# A nanobody interface with the Rhodomicrobium anti-anti-sigma factor

The target was the anti-anti-sigma factor (antagonist of RsbW) from Rhodomicrobium.

Target sequence: MTSTDAKTLELPGTLDIRTVPELKESLVAMLAVSPDLRVIGSDVAIATTPGLQLLMSAACSAEKQGGSLVLVDPSQTLQAAFTDIGCSSLITDWSKADG

Starting nanobody, numbered sequentially along the chain: QVQLQESGGGLVQAGSSLRLACAATGSTFGISMIGWYRQAPGKQRGMVAIIPRFAEPLYADSVKGRFTISRDNAKNTVYLQMNSLKPEDTATYYCHARQWDYDSPDLTAYDYWGQGTQVTVSS

Computed backbone of the complex, before any changes:
């Protein structure tokens, strides 16, 4: 059961060029101990392109390790940000993980 | 600047417990990860347990279920409770903190290490 080993991260309110490096370090550390990521997005109030790219890269990295990224409770801001770049299907795909 | 002071190491028999403490002093705002690494003679320094700011604690496979990391924010202190100690846990244990300086124009990050505390587990 890969979902029982998933590691959880709570996204901060701001996802931008200044916060992404710290978040990336946390995600890399999490992937070193588990291929499955659980990311809580309810607090996100500002999301810019670097933050969206980080989430896409983390999901890709998890998949390369045989796991997945599950996005829990994405805020309306986060969902709108992905819609604005034409990637609303990623929110749907990440929310459907049956782990 | 951050200073890290470890305590709680020692010589114990296999099966025993120890509790390490790491007190952080100085300008501790912006610490993004804090935890414990260990190094045995002839080995590379490896992660034991860390607490990322926004995520649950992370553990090396070799210590899962035996070690518990915790944080007392009021005392700026991180603890490592080590149960069911084995001879293979013998190492120098180092406290480590990663700190981001979000006020700098270049967004600088720093690594701080304690002096290390010796844990020796006899069979």

All structures and all shifts in binding were computed, and none was checked by experiment.

## The loops around target Glu22

In step 1, the p.Phe54Trp substitution in CDR2 seemed to help predicted binding. Binder Phe54 had rested against target Pro12 and Leu23, with a main-chain hydrogen bond to the backbone of target Glu10. Tryptophan kept all of this and also reached target Glu22, so its larger ring probably covered the site more fully. The variant became the working design.

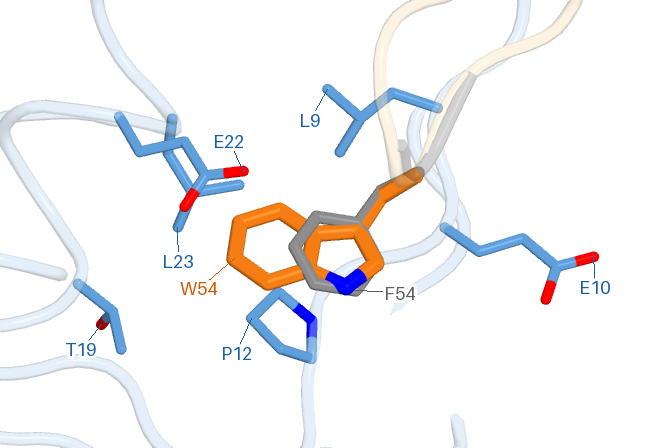
The p.Phe54Trp substitution, with the old side chain in gray, the new one in orange, and target residues including Pro12, Glu22 and Leu23 in blue. The close-ups each come from a single predicted structure, whose polar contacts are dashed; the discussion ignores those that don't recur across predictions.

In step 2, the predicted effect of p.Ser32Asp+p.Tyr102Asn was a large drop in target engagement. Binder Ser32 in CDR1 had touched target Glu22, while Tyr102 in CDR3 had lain against target Arg18 and Glu22 and hydrogen-bonded to the latter. The variant could not be placed reliably. An aspartate near a glutamate may have been repelled, or asparagine may have been too short to replace the ring. Neither was kept.

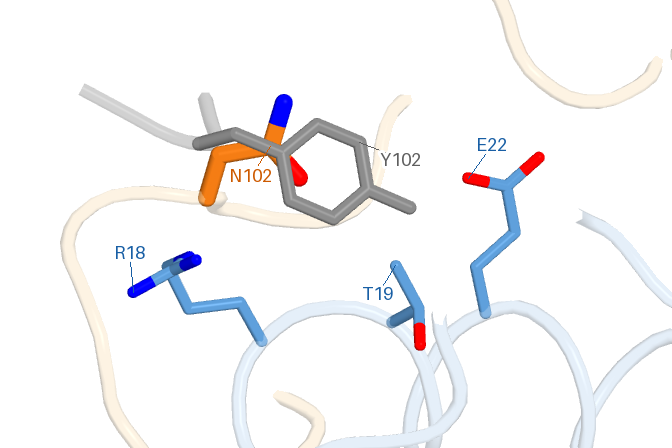
The p.Tyr102Asn substitution, overlaid on the earlier pose beside target Arg18, Thr19 and Glu22.

The step 3 variant, p.Ser32Tyr+p.Trp54His, was modelled as a severely compromised binder and was discarded. No trustworthy complex emerged, leaving only the old contacts as a guide. Tyrosine may have been too bulky where binder Ser32 had met target Glu22, and histidine offered a smaller, more polar ring to the nonpolar side chains of target Pro12 and Leu23.

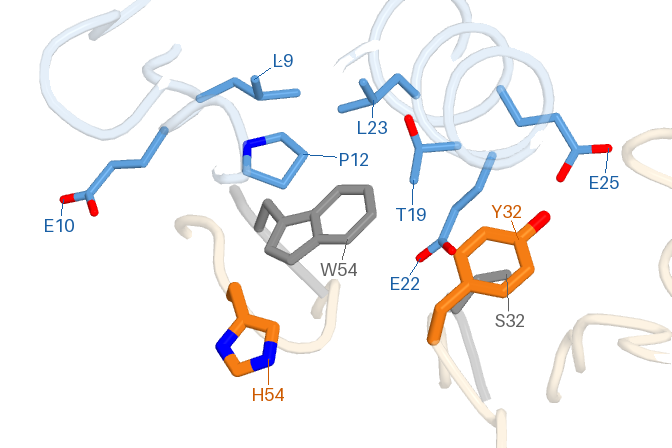
The p.Ser32Tyr+p.Trp54His pair, superposed on the earlier pose near target Pro12, Glu22, Leu23 and Glu25.

## Along the target helix

Once p.Pro52Val was in the sequence, in step 4, predicted affinity was lower. Binder Pro52 in CDR2 had only grazed target Ser26, whereas valine sat against it. Binder Arg53 gained a backbone hydrogen bond with that serine and closer contact with target Glu22, and binder Trp54 reached target Leu9, but binder Met33 lost its contact with Ser26. These mostly favorable-looking shifts did not explain the decline. The working design kept its proline.

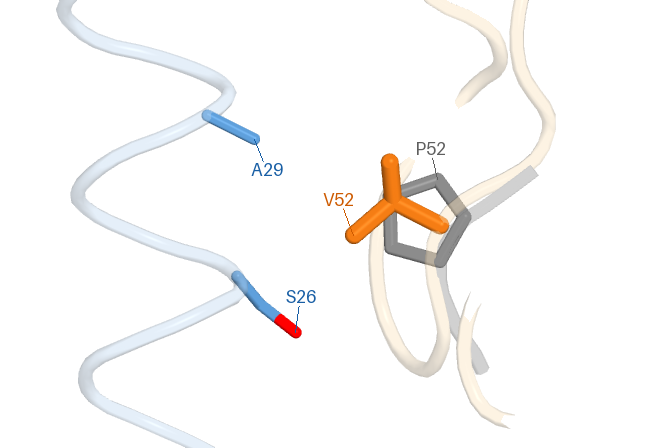
The p.Pro52Val substitution beside target Ser26 and Ala29.

With p.Ile50Tyr, in step 5, the comparison was again with that design.

I need to correct the order here: step 5 was p.Arg53Val+p.Tyr102Gly, and with this pair the nanobody was predicted to rank far below the working design. Both original residues had held target Glu22, binder Arg53 through a salt bridge and Tyr102 through a hydrogen bond. Valine has no charge and glycine no side chain, so neither could supply those interactions. The binding mode became uncertain, and the pair was dropped.

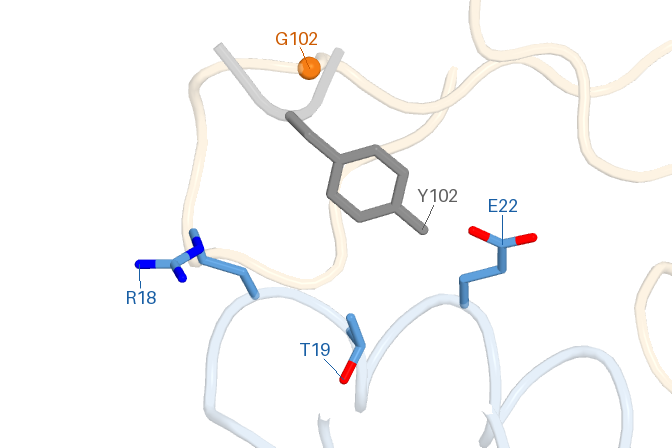
The p.Tyr102Gly substitution, overlaid on the earlier pose near target Arg18, Thr19 and Glu22.

The p.Ile50Tyr substitution in CDR2 came in step 6 and seemed to hurt predicted binding. Binder Ile50 had brushed target Ala29, and tyrosine found no lasting contact. Binder Pro52 and Arg53 settled against target Ser26 and Glu22, but binder Met33 lost Ser26 and Trp100 lost its hydrogen bond to target Glu25. The ring may have disturbed its neighbors while adding nothing itself, and it was not retained.

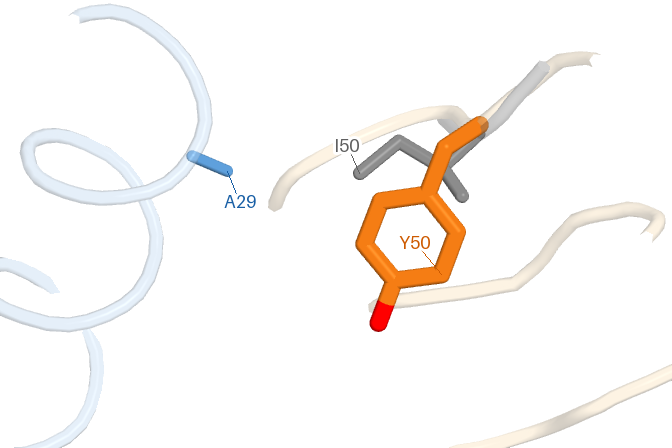
The p.Ile50Tyr substitution near target Ala29.

In step 7, the computed effect of p.Tyr102Arg was sharply reduced engagement, and the tyrosine stayed. Arginine might look a natural partner for target Glu22, but binder Tyr102 had also lain against target Arg18, where another positive charge could be repelled. With no dependable model of the complex, this remained an inference. The step did show that replacing Tyr102 alone could produce a large predicted loss.

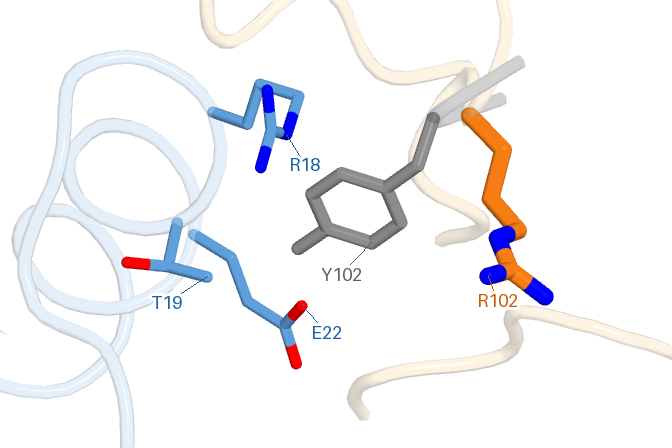
The p.Tyr102Arg substitution, superposed on the earlier pose with target Arg18, Thr19 and Glu22.

## The patch at target Met30 and the edge of CDR3

The step 8 variant, p.Ala55Ser+p.Leu58Arg, behaved in the prediction as a much weaker binder and was set aside. In CDR2, Ala55 had touched target Leu9 and Met30, and Leu58 had nestled among target Lys7, Ala29, Met30 and Val33. The variant had no convincing placement. Both substitutions brought polar groups to a largely hydrophobic patch, and the arginine may also have been repelled by target Lys7.

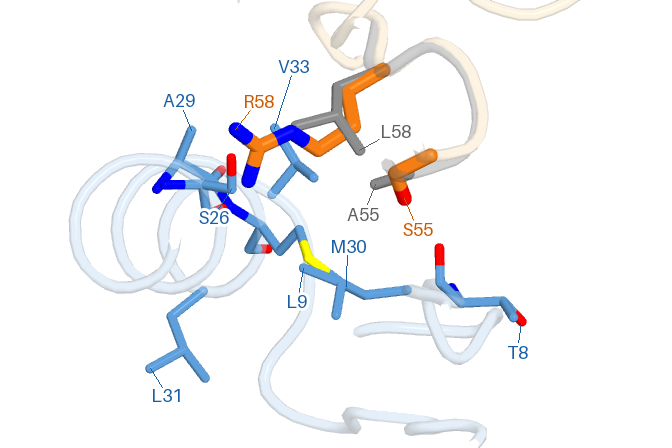
The p.Ala55Ser+p.Leu58Arg pair, overlaid on the earlier pose near target Leu9, Ala29, Met30 and Val33.

Once p.Pro105Tyr was introduced into CDR3, in step 9, expected affinity was far lower, and the proline was retained. Neither side chain made a stable contact with the target. The only loss was a hydrogen bond from binder Glu56 to the backbone of target Thr8, which hardly explained so large a drop. Proline may have helped hold the loop in shape.

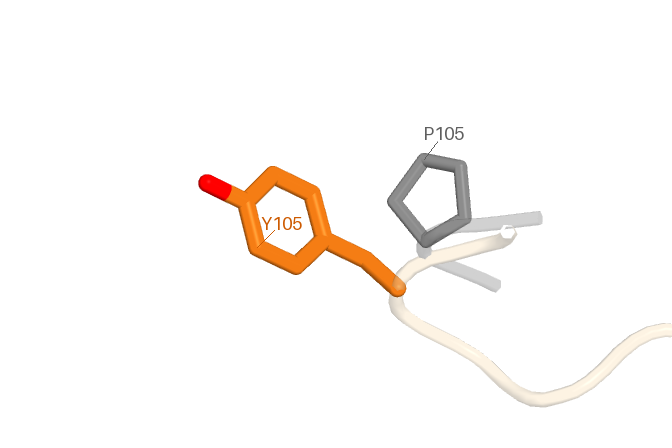
The p.Pro105Tyr substitution, with no target residue near enough to be drawn.

## CDR2 between the target strand and helix

With p.Pro52Val+p.Trp54Tyr, in step 10, the nanobody ranked above the working design in predicted binding and replaced it. Binder Tyr54 kept the backbone bond to target Glu10 and the contacts with Pro12, Glu22 and Leu23, while adding contact with target Leu9 and a hydrogen bond to Glu22. Binder Val52 sat against target Ser26, and Arg53 gained a backbone hydrogen bond there. Binder Ser32 moved from target Glu22 to a hydrogen bond with Glu25, while binder Met33 and Glu56 lost contact with target Ser26 and Lys7, respectively.

Because valine alone had been unfavorable in step 4, the gain pointed to tyrosine, at least alongside Val52. Its ring plausibly suited the nonpolar site while its hydroxyl reached the adjacent carboxylate.

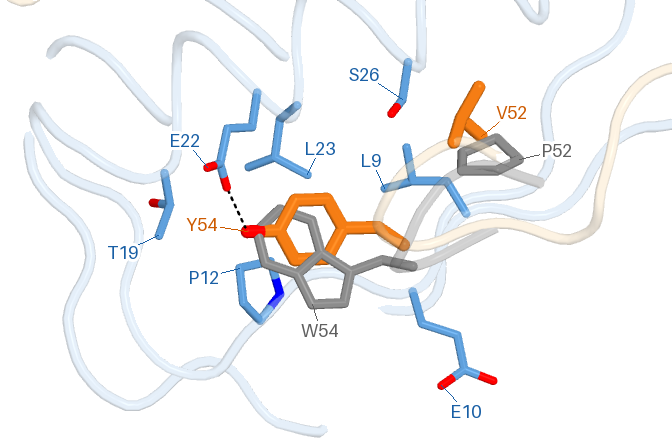
The p.Pro52Val+p.Trp54Tyr pair among target Leu9, Pro12, Glu22, Leu23 and Ser26.

In step 11, p.Met33Trp+p.Tyr54Phe appeared to weaken modelled binding and was not carried forward. Binder Phe54 preserved the ring contacts but could not hydrogen-bond to target Glu22. In CDR1, Trp33 extended methionine's contact with target Glu25 to Ala29. Binder Ser32 and Trp100 lost their hydrogen bonds to Glu25, although Ser32 found target Glu22 and CDR3 gained backbone bonds with target Arg18. Either the missing hydroxyl or the bulk near Glu25 could have been responsible.

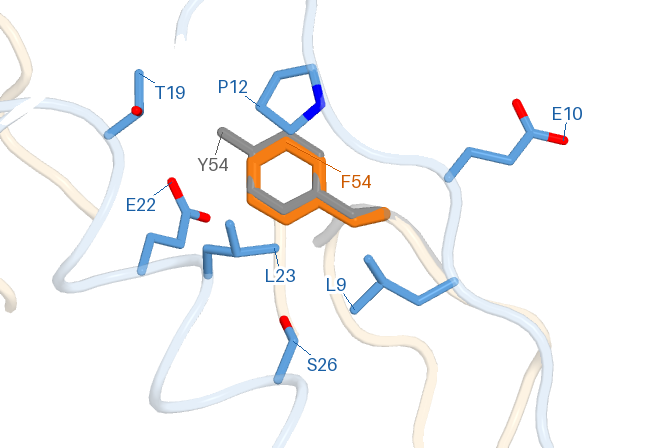
The p.Tyr54Phe substitution among target Leu9, Pro12, Glu22 and Leu23.

In step 12, the predicted effect of p.Arg53Asn+p.Ala55Ile was greatly reduced engagement, so the working design stood. Binder Asn53 retained the backbone hydrogen bond with target Ser26 but gave up the salt bridge to Glu22. Binder Ile55 touched target Leu9 as well as Met30, while Leu58 lost Met30, perhaps through crowding. The missing charge was a plausible cause, though the two substitutions were not separated.

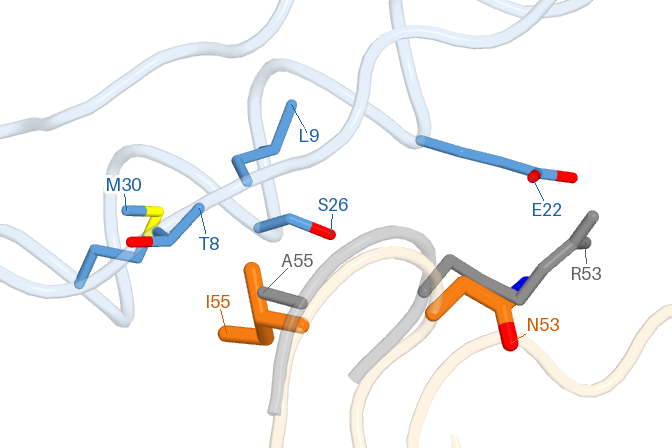
The p.Arg53Asn+p.Ala55Ile pair near target Leu9, Glu22, Ser26 and Met30.

The step 13 variant, p.Leu58Pro+p.Leu107Asn, was computed to be a far poorer binder and was rejected. Binder Leu58 had spanned target Lys7, Ala29 and Met30, whereas proline met Ala29 and Val33 and may have strained the backbone. In CDR3, Leu107 had lightly touched target Ile17 and Pro21, and asparagine made no persistent contact. Both substitutions took hydrophobic surface away from the interface.

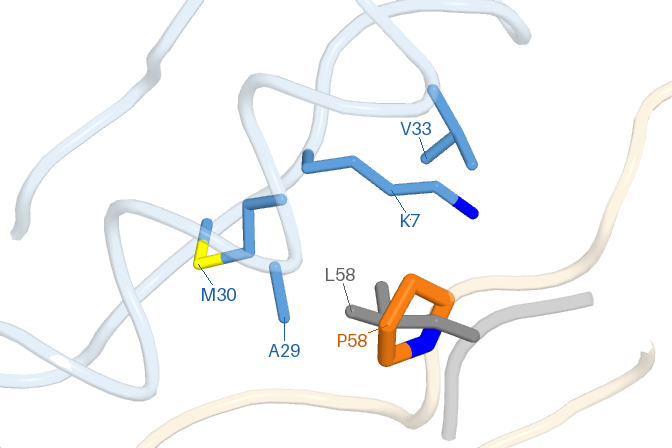
The p.Leu58Pro substitution beside target Lys7, Ala29, Met30 and Val33.

Once p.Tyr54Asp+p.Leu58Ile was in place, in step 14, predicted affinity was much lower and no bound arrangement could be trusted. Aspartate removed the binder ring that had covered target Leu9, Pro12 and Leu23, and would have put a negative charge near target Glu22. That looked more disruptive than reshaping the binder leucine beside target Met30, but isoleucine could not be cleared of a role. Neither was adopted.

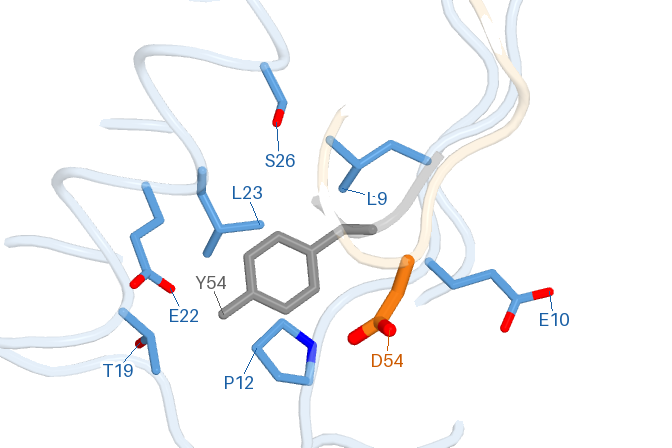
The p.Tyr54Asp substitution, superposed on the earlier pose among target Leu9, Pro12, Glu22 and Leu23.

## Around target Glu22 and Glu25

With p.Ser32Thr+p.Trp100Arg, in step 15, the nanobody was predicted to outrank the working design, and both substitutions were carried forward. Binder Thr32 kept serine's hydrogen bond to target Glu25. In CDR3, Arg100 stayed against target Pro21 and replaced tryptophan's ring contact and hydrogen bond at Glu25 with a salt bridge. The new charge pairing was the likelier source of the gain, although neither substitution was tested alone.

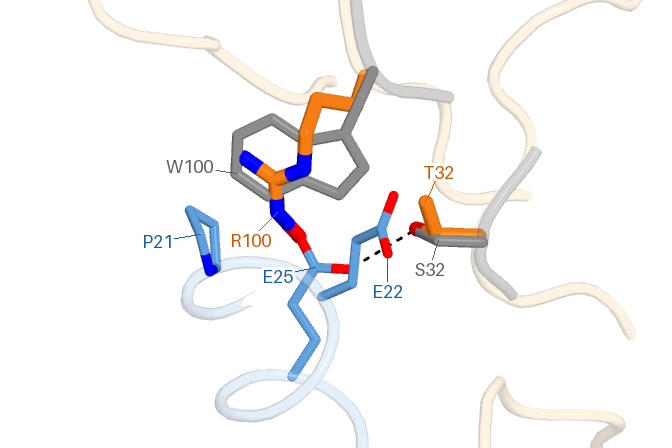
The p.Ser32Thr+p.Trp100Arg pair beside target Pro21, Glu22 and Glu25.

In step 16, p.Val52Ser+p.Arg53Met seemed to reduce predicted binding and was left out. Binder Ser52 exchanged valine's nonpolar contact with target Ser26 for a hydrogen bond. Binder Met53 still touched target Glu22 but could form no salt bridge, and Tyr54 lost its hydrogen bond to that glutamate. Binder Thr32 switched from target Glu25 to Glu22, and Glu56 gained a backbone bond to target Thr8, but these apparently did not compensate.

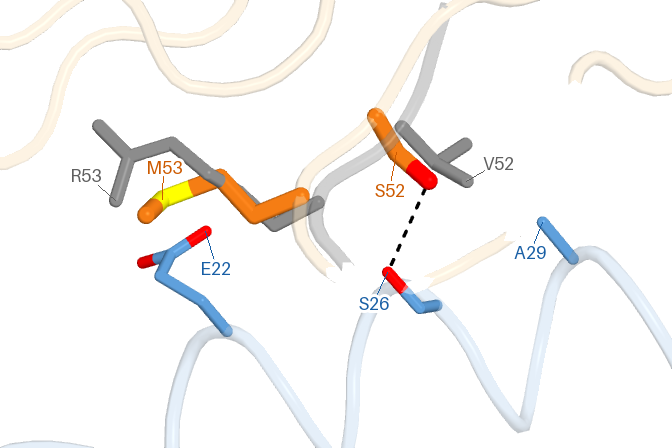
The p.Val52Ser+p.Arg53Met pair near target Glu22, Ser26 and Ala29.

In step 17, the modelled effect of p.Tyr54Thr+p.Tyr59Met was a steep fall in engagement, and the working design was unchanged. The variant's position on the target was unresolved. Threonine was probably too small to stretch from target Leu9 to Glu22 as binder Tyr54 had. Binder Tyr59 in CDR2 had only skimmed target Val33, though its replacement may also have mattered.

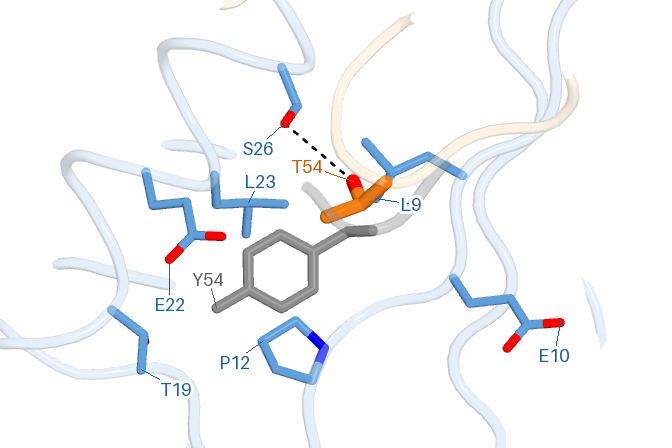
The p.Tyr54Thr substitution, overlaid on the earlier pose among target Leu9, Pro12, Glu22 and Leu23.

## The whole interface

The best design overall came from step 15 and differed from the start by p.Ser32Thr+p.Pro52Val+p.Phe54Tyr+p.Trp100Arg. It was predicted to bind far better than the starting nanobody, and its interface was modelled with confidence.

Final sequence: QVQLQESGGGLVQAGSSLRLACAATGSTFGITMIGWYRQAPGKQRGMVAIIVRYAEPLYADSVKGRFTISRDNAKNTVYLQMNSLKPEDTATYYCHARQRDYDSPDLTAYDYWGQGTQVTVSS

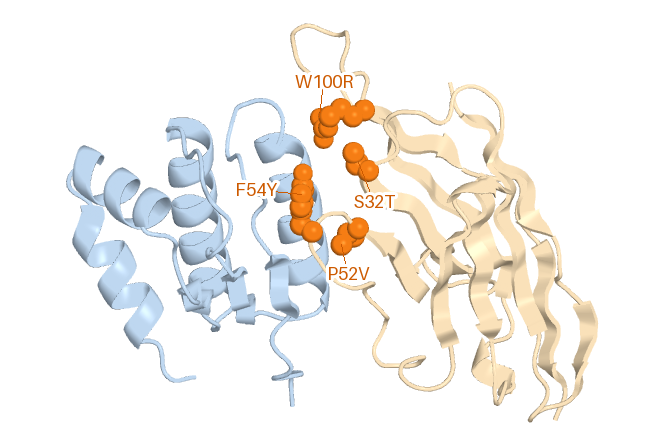
The final complex, with the target in pale blue, the binder in pale orange and the side chains that differ from the start as orange spheres.

The predictions favored an aromatic residue at binder position 54, covering target Leu9, Pro12 and Leu23 while its backbone paired with Glu10. Tyrosine, which also hydrogen-bonded to target Glu22, did best, in company with binder Val52. They also favored positive charges and hydrogen-bond donors around the target's glutamates: binder Arg53 and Tyr102 at Glu22, and binder Thr32, Arg98 and Arg100 at Glu25, with Met33 alongside. Binder Leu58 supplied the hydrophobic side chain for target Ala29 and Met30.

The predictions disfavored variants with small or strongly polar residues at binder position 54, or without Arg53 or Leu58, although that evidence came from paired substitutions. Single substitutions argued against arginine at binder position 102 and against tyrosine in place of Ile50 or Pro105, even though those last two residues made little or no contact with the target.